Student: What is the target, and where does the binder sit on it?

Tutor: It is an SRPBCC family protein from Bacteroidota, possibly a single domain of it. The binder, a nanobody, lies along an exposed strand and reaches the neighboring strands and helical surface. All structures and binding effects here come from evaluating modelled interfaces, not from measurement.

Student: The target sequence is MSPSKVLRKSFTYTQINTGAIEEVFPLLCPVREHDWLDGWQHTMLYSQSGLIEQDCVFATPYDGHRTALWQVTLYDRLNHLIEFVRMVPATEVVKISIRLRALEARTTETTITYQFTILDADQRENLQEKLAQDFYQAMSWWEKAINHYLQHGTKLLRSKAGSE

The starting nanobody is QVQLQESGGGLVQAGGSLRLSCVASGRIFSPPRPVWFRQAPGKERKFVAAISGGWYSYAESVKGRFTISRDNAKNTVHLQMNSLKPEDTAVYYCHSSWSPDGQHYWGKGTQVTVSS

The predicted pose of the binder on its target:
Amino acid sequence: MSPSKVLRKSFTYTQINTGAIEEVFPLLCPVREHDWLDGWQHTMLYSQSGLIEQDCVFATPYDGHRTALWQVTLYDRLNHLIEFVRMVPATEVVKISIRLRALEARTTETTITYQFTILDADQRENLQEKLAQDFYQAMSWWEKAINHYLQHGTKLLRSKAGSE
Amino acid sequence: QVQLQESGGGLVQAGGSLRLSCVASGRIFSPPRPVWFRQAPGKERKFVAAISGGWYSYAESVKGRFTISRDNAKNTVHLQMNSLKPEDTAVYYCHSSWSPDGQHYWGKGTQVTVSS
Repeated sequence: MSPSKVLRKSFTYTQINTGAIEEVFPLLCPVREHDWLDGWQHTMLYSQSGLIEQDCVFATPYDGHRTALWQVTLYDRLNHLIEFVRMVPATEVVKISIRLRALEARTTETTITYQFTILDADQRENLQEKLAQDFYQAMSWWEKAINHYLQHGTKLLRSKAGSE
Repeated sequence: QVQLQESGGGLVQAGGSLRLSCVASGRIFSPPRPVWFRQAPGKERKFVAAISGGWYSYAESVKGRFTISRDNAKNTVHLQMNSLKPEDTAVYYCHSSWSPDGQHYWGKGTQVTVSS
């Protein structure tokens, strides 16, 4: 089997959250994501606290038959920094870095960077454009969903967001 | 790459109004994220206004006087500034919330000067 070409590409999205930094930061947890992200599924595989923590490991569905494995490689509550590594064997490794900064008392800037390493890139055309489009769509949905939760205390459902 | 250009600044008397625009050009997947910052002489760049996830956010100092809006069809963001005060004197910047390669993009800024 010939080695596939590898693609490395990073994208950054900065979202503005309508809440205080100490309200936003705890939502960036695979357990808490069930509160605000419609369709989110995860399995916590190792965590002493049962929540996000340094070096915890969890899994998510990747497609109809593959699983992504995640490790939290940095969890810094004091500086509001989180880093994950997400892996799908033979397909991708993604490093996800998140940093929060207070802009006003109830306005938080959340900067999210995905560093993709795509392991099977040589069989795909327009991969960079599709990665960028998918990243933007996911991050803009994330922003909408978190802000809905911050304002209403409820989950924004994809079917209702589409009807707006 | 995305290029941002602010316009609409100028000199205005206190109590007056100005409307700023930010136009994005180049290869973009969506309009620029509607965020405005400003920088007064000798001070740090500070948040002014944003539209985020269907919600509006404003710095306390501009609430009720400034209104941010966007026109996605024209890749344009606006800042309507009413009841201007000398304290609003600054260079106003728009900012892209999305950037390839992990860098943020700033416009060149437009000067707003409010005289007594």

Numbering runs sequentially along each chain, without an antibody scheme. What does S52N+S57I do? In CDR2, Ser52 packs on the target's Ile16 and hydrogen-bonds to its backbone, Glu143 and Asn147. Ser57 hydrogen-bonds to the target's Thr107.

Tutor: Computed binding goes down sharply, and no reliable pose emerges. Asparagine may crowd a snug polar site, and isoleucine has no hydroxyl to offer Thr107, but either change could be responsible.

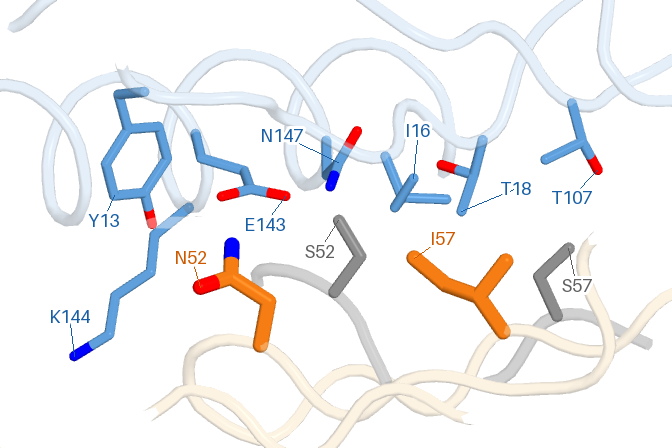
S52N+S57I near the target's Ile16, Thr107, Glu143 and Asn147, with old side chains gray, new ones orange and target residues blue. Only one of the repeated predictions is pictured each time, with dashes for its possible hydrogen bonds; the description keeps to bonds found in a majority of the models.

Student: What about S97I+W98F in CDR3? Ser97 pairs backbone to backbone with the target's Thr14, and Trp98 rests against Phe11, Tyr13, Ala132, Phe135 and Tyr136.

Tutor: This mutant is a poorer predicted binder than the start. Its placement is uncertain, and the pair cannot tell us whether the branched residue or the smaller ring matters.

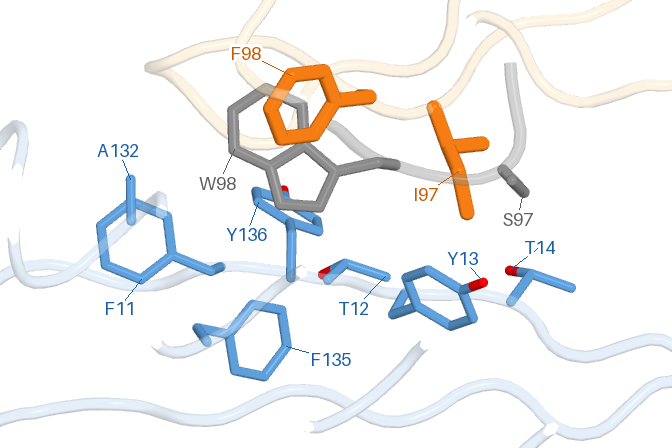
S97I+W98F beside the target's Phe11, Thr14, Phe135 and Tyr136.

Student: And G53R? This CDR2 glycine just grazes the target's Asn147.

Tutor: The calculation strongly disfavors it and finds no convincing pose. There may be too little room for a side chain against the helix.

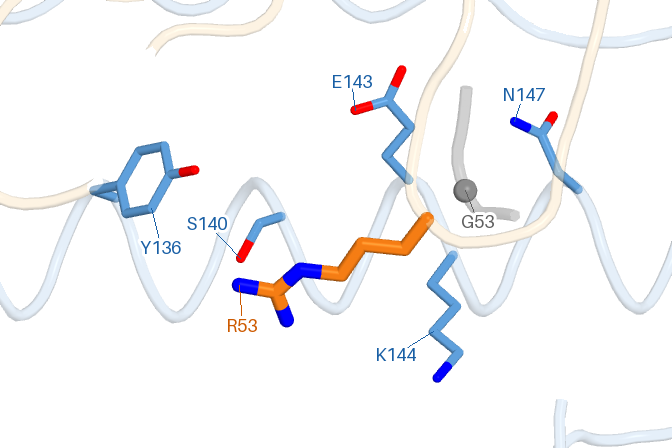
G53R near the target's Glu143, Lys144 and Asn147.

Student: How does R33G fare? Arg33 in CDR1 forms a salt bridge with the target's Glu143, hydrogen-bonds to the Thr14 backbone and lies against Gln15 and Ile16.

Tutor: It is predicted to be very harmful, leaving no dependable pose. Glycine can supply none of those side-chain interactions, so the binder probably loses a link to both strand and helix.

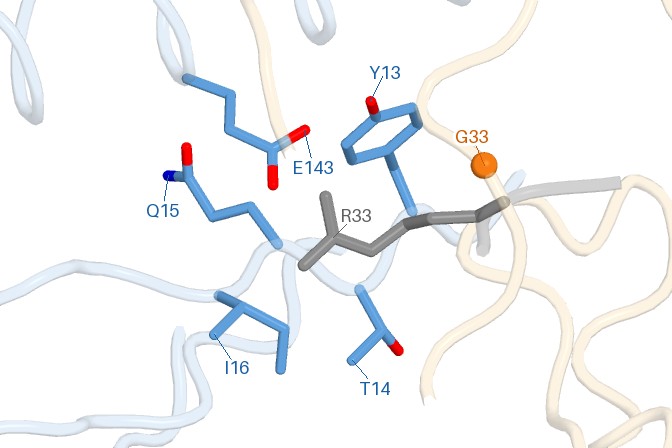
R33G with the target's Thr14, Gln15, Ile16 and Glu143.

Student: Suppose it is R33G+A59D, which also replaces a CDR2 alanine that brushes the target's Glu104?

Tutor: That also underperforms badly in silico, with no settled pose. Losing Arg33 is enough to account for it, so we learn little about the aspartate.

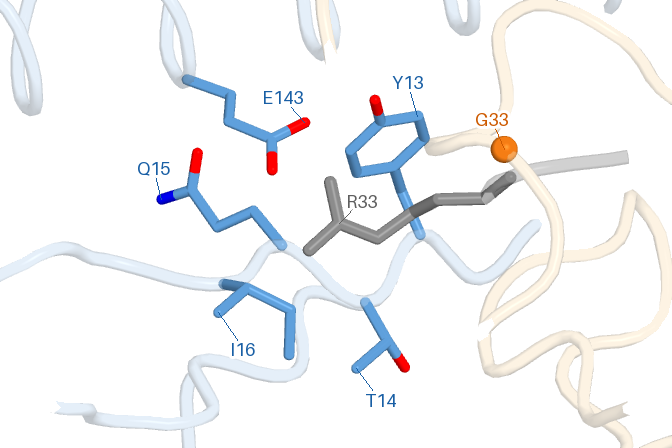
R33G from this mutant, laid onto the earlier design's pose, near the target's Thr14, Ile16 and Glu143.

Student: What of P32D+G102P? Pro32 in CDR1 has no consistent target contact, and Gly102 in CDR3 skims the target's Ser10 and Thr12.

Tutor: It is a far poorer predicted binder and has no trustworthy pose. Removing one proline and adding another could reshape either loop.

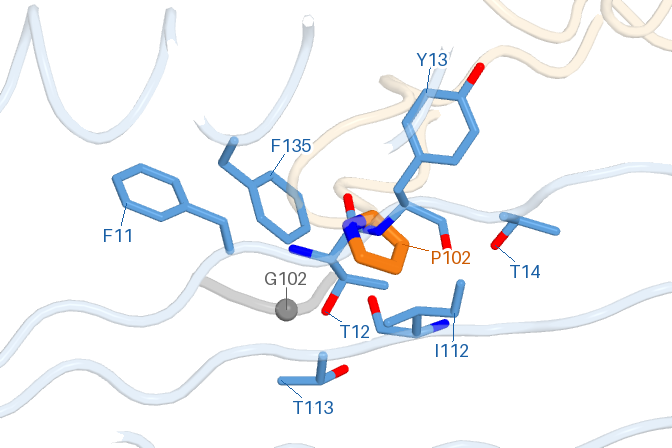
G102P from this mutant, laid onto the earlier design's pose, beside the target's Phe11, Thr12 and Tyr13.

Student: And S52R+H104Q? Ser52 has its bonds to the target's Ile16, Glu143 and Asn147, while His104 in CDR3 hydrogen-bonds to Thr14.

Tutor: Computed binding falls steeply, and the binder cannot be placed with confidence. I suspect arginine is too large for the serine's space, though the glutamine may contribute.

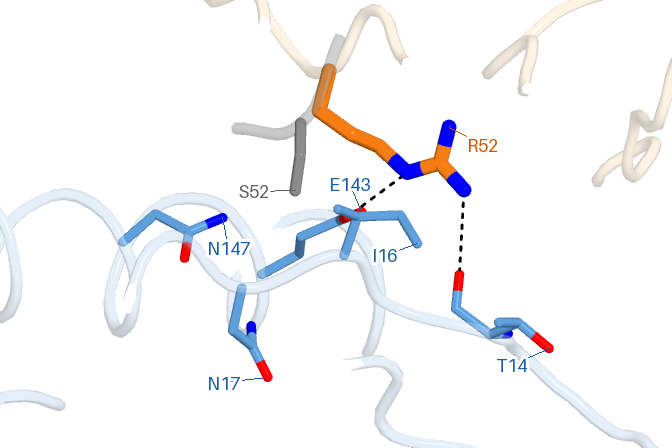
S52R among the target's Ile16, Glu143 and Asn147.

Student: What happens with V35S? Val35 in CDR1 only lightly meets the target's Ile16.

Tutor: It is heavily disfavored by the calculation, with no clear pose. So slight a contact doesn't explain that; perhaps the valine supports the nanobody's own structure.

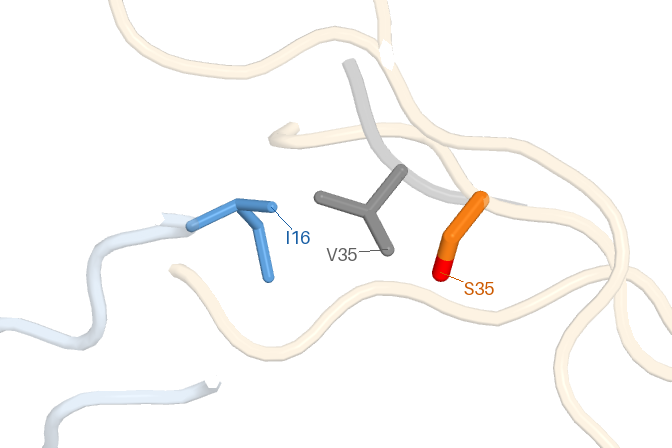
V35S next to the target's Ile16.

Student: How about W55I? Trp55 in CDR2 lies against the target's Thr18 and Gln151.

Tutor: This is a better predicted binder, and it becomes the incumbent in place of the start. Ile55 touches the same two residues, so the contacts don't explain the gain. A compact hydrophobic side chain may simply fit more easily.

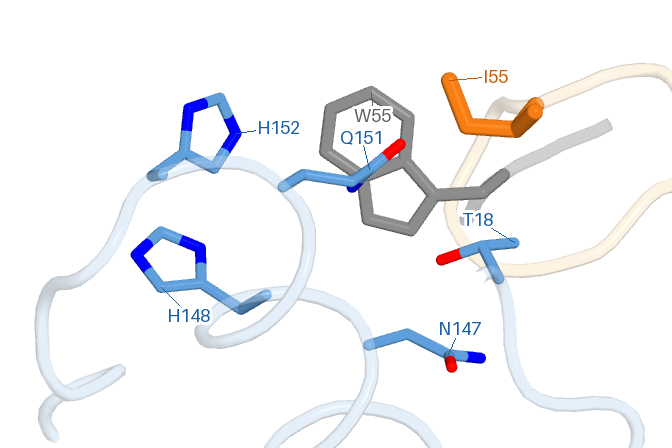
W55I beside the target's Thr18 and Gln151.

Student: With Ile55 in place, what does P32E do? Pro32 still has no regular partner on the target.

Tutor: It is predicted to be very harmful, and no firm pose results. Both mutants with an acid here fare badly. The proline may shape the loop that presents Arg33, or a negative charge may be unwelcome beside it.

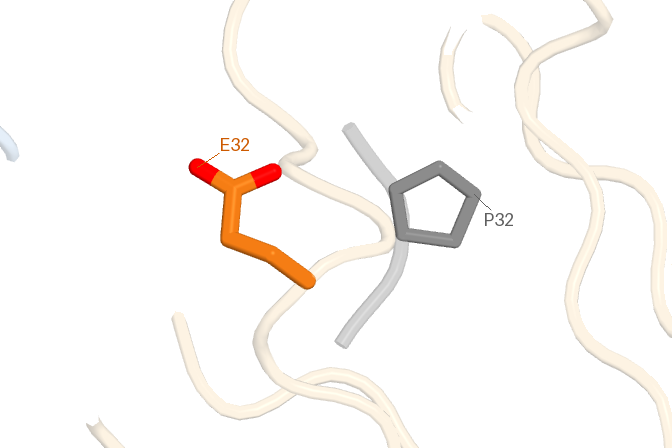
P32E laid onto the earlier design's pose, with no target residue close enough to draw.

Student: And S97I without a partner change? In the incumbent, Ser97 touches the target's Tyr13 and pairs with the Thr14 backbone.

Tutor: Computed binding goes down. Ile97 keeps both contacts, but in CDR2 Gly53 loses a backbone hydrogen bond to the target's Gln151, and Ser57 loses its hold on Thr107. The extra bulk may shift the whole binder.

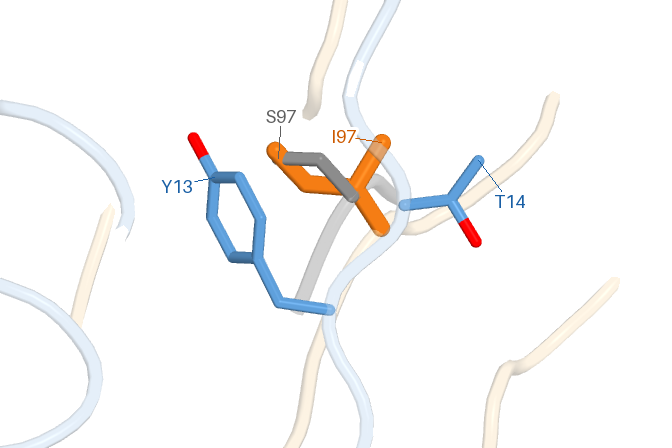
S97I against the target's Tyr13 and Thr14.

Student: What about H104E? In the incumbent, the binder's His104 makes no lasting contact with the target.

Tutor: It outperforms the incumbent in silico and is carried forward. The new glutamate lies along the target's Thr12, Tyr13 and Thr14, hydrogen-bonding to both the backbone and side chain of Thr14. A carboxylate is a good hydrogen-bond acceptor, which probably suits this polar strand.

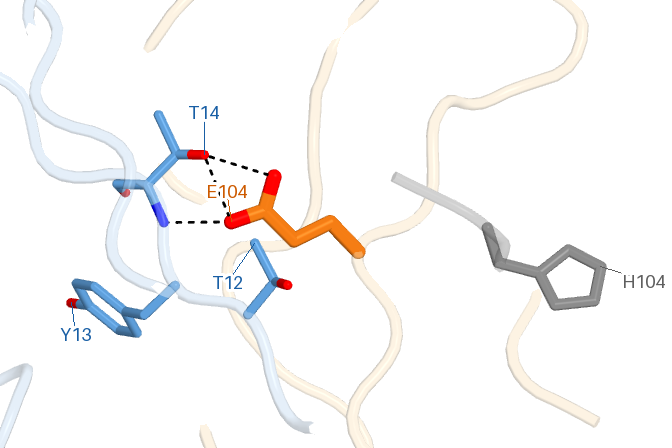
H104E, with the old binder laid onto the new pose, by the target's Thr12, Tyr13 and Thr14.

Student: Then Y58R? Tyr58 in CDR2 has only a glancing contact with the target's Glu104.

Tutor: The calculation disfavors it. Arg58 is just as marginal a contact, with no salt bridge. The binder's Ser99 gains backbone pairing with the target's Thr12, and Pro100 meets Phe11, so the contacts leave the decline unexplained.

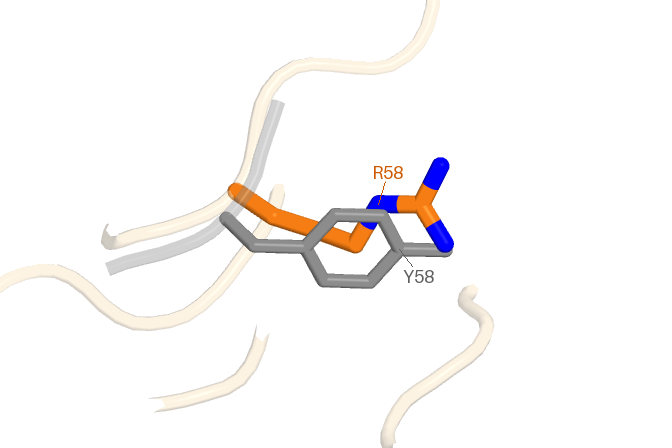
Y58R, with no target residue near enough to draw.

Student: What does S52F do? Ser52 now packs on the target's Ile16 and hydrogen-bonds to its backbone and to Asn147.

Tutor: It is a much poorer predicted binder, lacking a credible pose. All three replacements for Ser52 are larger and occur in strongly disfavored mutants, though only this one stands alone. The site seems to need a small hydrogen-bonding residue.

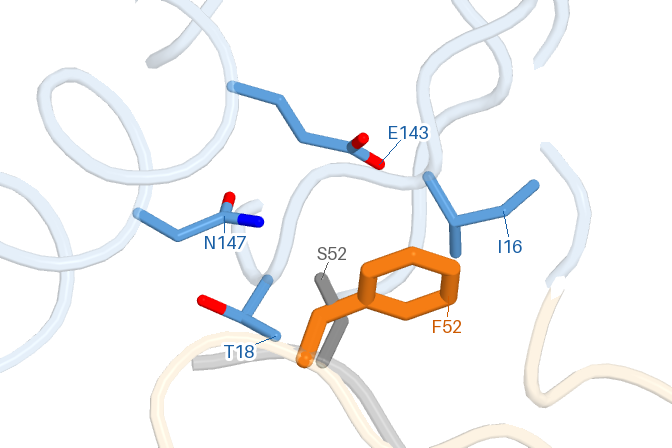
S52F amid the target's Ile16, Thr18, Glu143 and Asn147.

Student: And W98F+G102A? Trp98 sits against the target's Phe11, Ala132, Phe135 and Tyr136, and Gly102 pairs with the Thr12 backbone.

Tutor: Computed binding goes up, making this the incumbent. Phe98 keeps the three aromatic neighbors but leaves Ala132, and Ala102 still hydrogen-bonds to Thr12 through its backbone. The binder's Ser99 and Asp101 gain backbone pairing with the target's Thr12 and Ser10 respectively, and His95 meets Thr14. Better strand pairing is a plausible reason, but neither change can be credited alone.

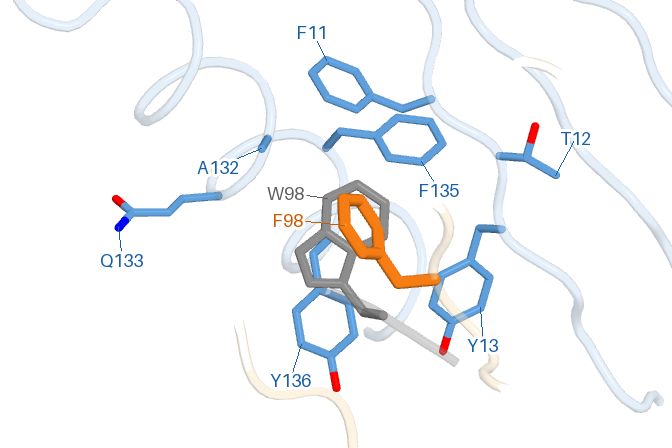
W98F near the target's Phe11, Phe135 and Tyr136.

Student: How does G53F fare? The Gly53 backbone hydrogen-bonds to the target's Gln151.

Tutor: It underperforms by a wide margin in silico. Phe53 lies against the target's Glu143 and Lys144 without that bond, and the binder's Glu104 loses a contact with the target's Thr111. As with arginine here, a large side chain probably disturbs the close approach to the helix.

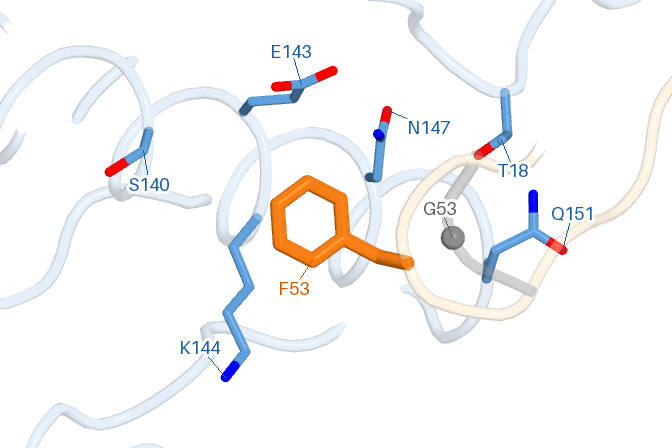
G53F with the target's Glu143, Lys144 and Gln151.

Student: What about H95Y? His95 in CDR3 rests on the target's Thr14.

Tutor: That is predicted to be very harmful. Tyr95 still touches Thr14, and the binder's Val35 and Phe98 gain contacts with Ile16 and Ala132 respectively. But Arg33 loses its hydrogen bond to the Thr14 backbone, and Asp101 loses its bonds to Thr12. The longer side chain may push the binder off the strand.

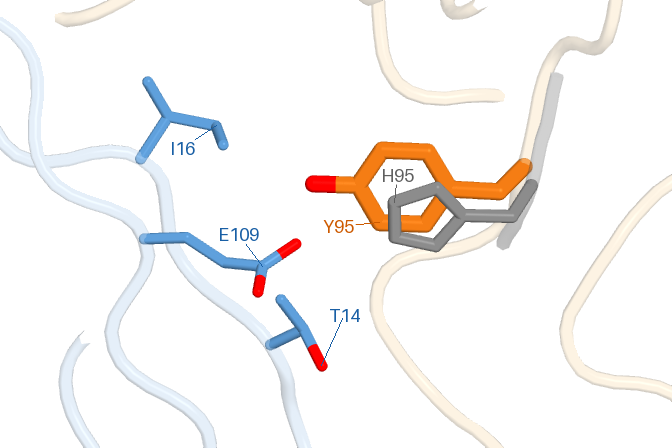
H95Y near the target's Thr14, Ile16 and Glu109.

Student: And R33K? Arg33 hydrogen-bonds to the target's Tyr13 and the Thr14 backbone, touches Ile16 and forms its salt bridge with Glu143.

Tutor: It is predicted to be harmless but no real help, so the incumbent stays. Lys33 keeps everything except the Tyr13 bond. Set against the glycine result, this suggests that reach and positive charge are what count.

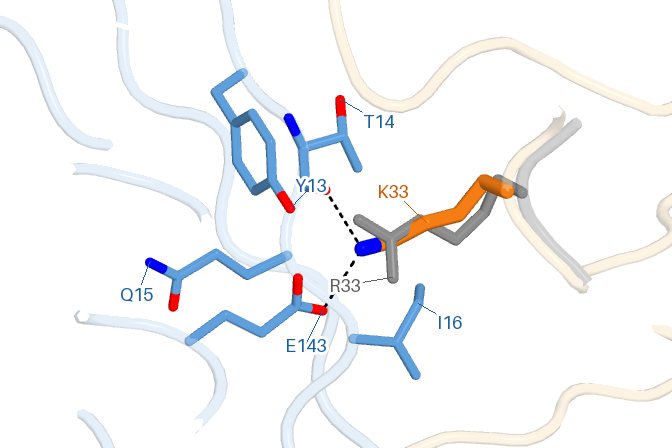
R33K beside the target's Tyr13, Thr14, Ile16 and Glu143.

Student: Which design is best overall?

Tutor: The one carrying W55I+W98F+G102A+H104E. It is a far better predicted binder than the start, although its modelled interface is only moderately certain.

Its sequence is QVQLQESGGGLVQAGGSLRLSCVASGRIFSPPRPVWFRQAPGKERKFVAAISGGIYSYAESVKGRFTISRDNAKNTVHLQMNSLKPEDTAVYYCHSSFSPDAQEYWGKGTQVTVSS

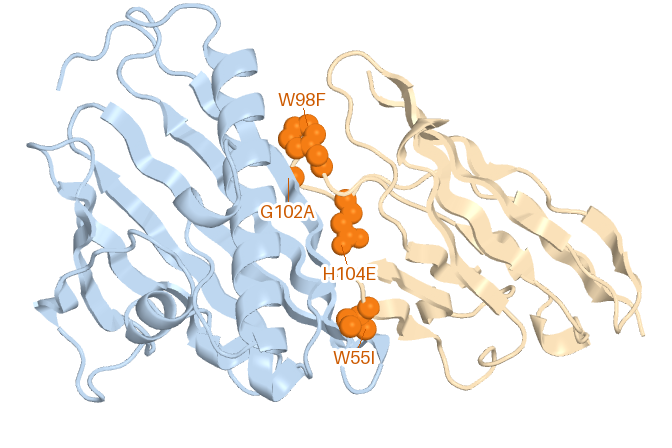
The whole final complex, with the target pale blue, the binder pale orange and side chains that differ from the start as orange spheres.

Student: So what does this target want from a binder?

Tutor: The predictions favor a CDR3 that pairs with the target's strand from Ser10 to Thr14, using the backbones of Ser97, Ser99 and Asp101. They favor an aromatic ring at binder position 98 against the target's Phe11, Phe135 and Tyr136, and arginine or lysine at 33 to reach Glu143.

Glutamate is favored at binder position 104, though its partners vary. In the final model it forms a salt bridge with the target's Arg99 and hydrogen-bonds to Thr111, while sitting near the like-charged Glu109.

In CDR2, the calculation prefers serine at 52, glycine at 53 and isoleucine over tryptophan at 55. Ser57 bonds to the target's Thr107, and framework residues Phe37 and Phe47 cover Leu103.

The predictions argue against added bulk at binder positions 52, 53, 95 and 97, and against stripping the side chain from 33. They also favor keeping Pro32, Val35 and Tyr58, however little these touch the target.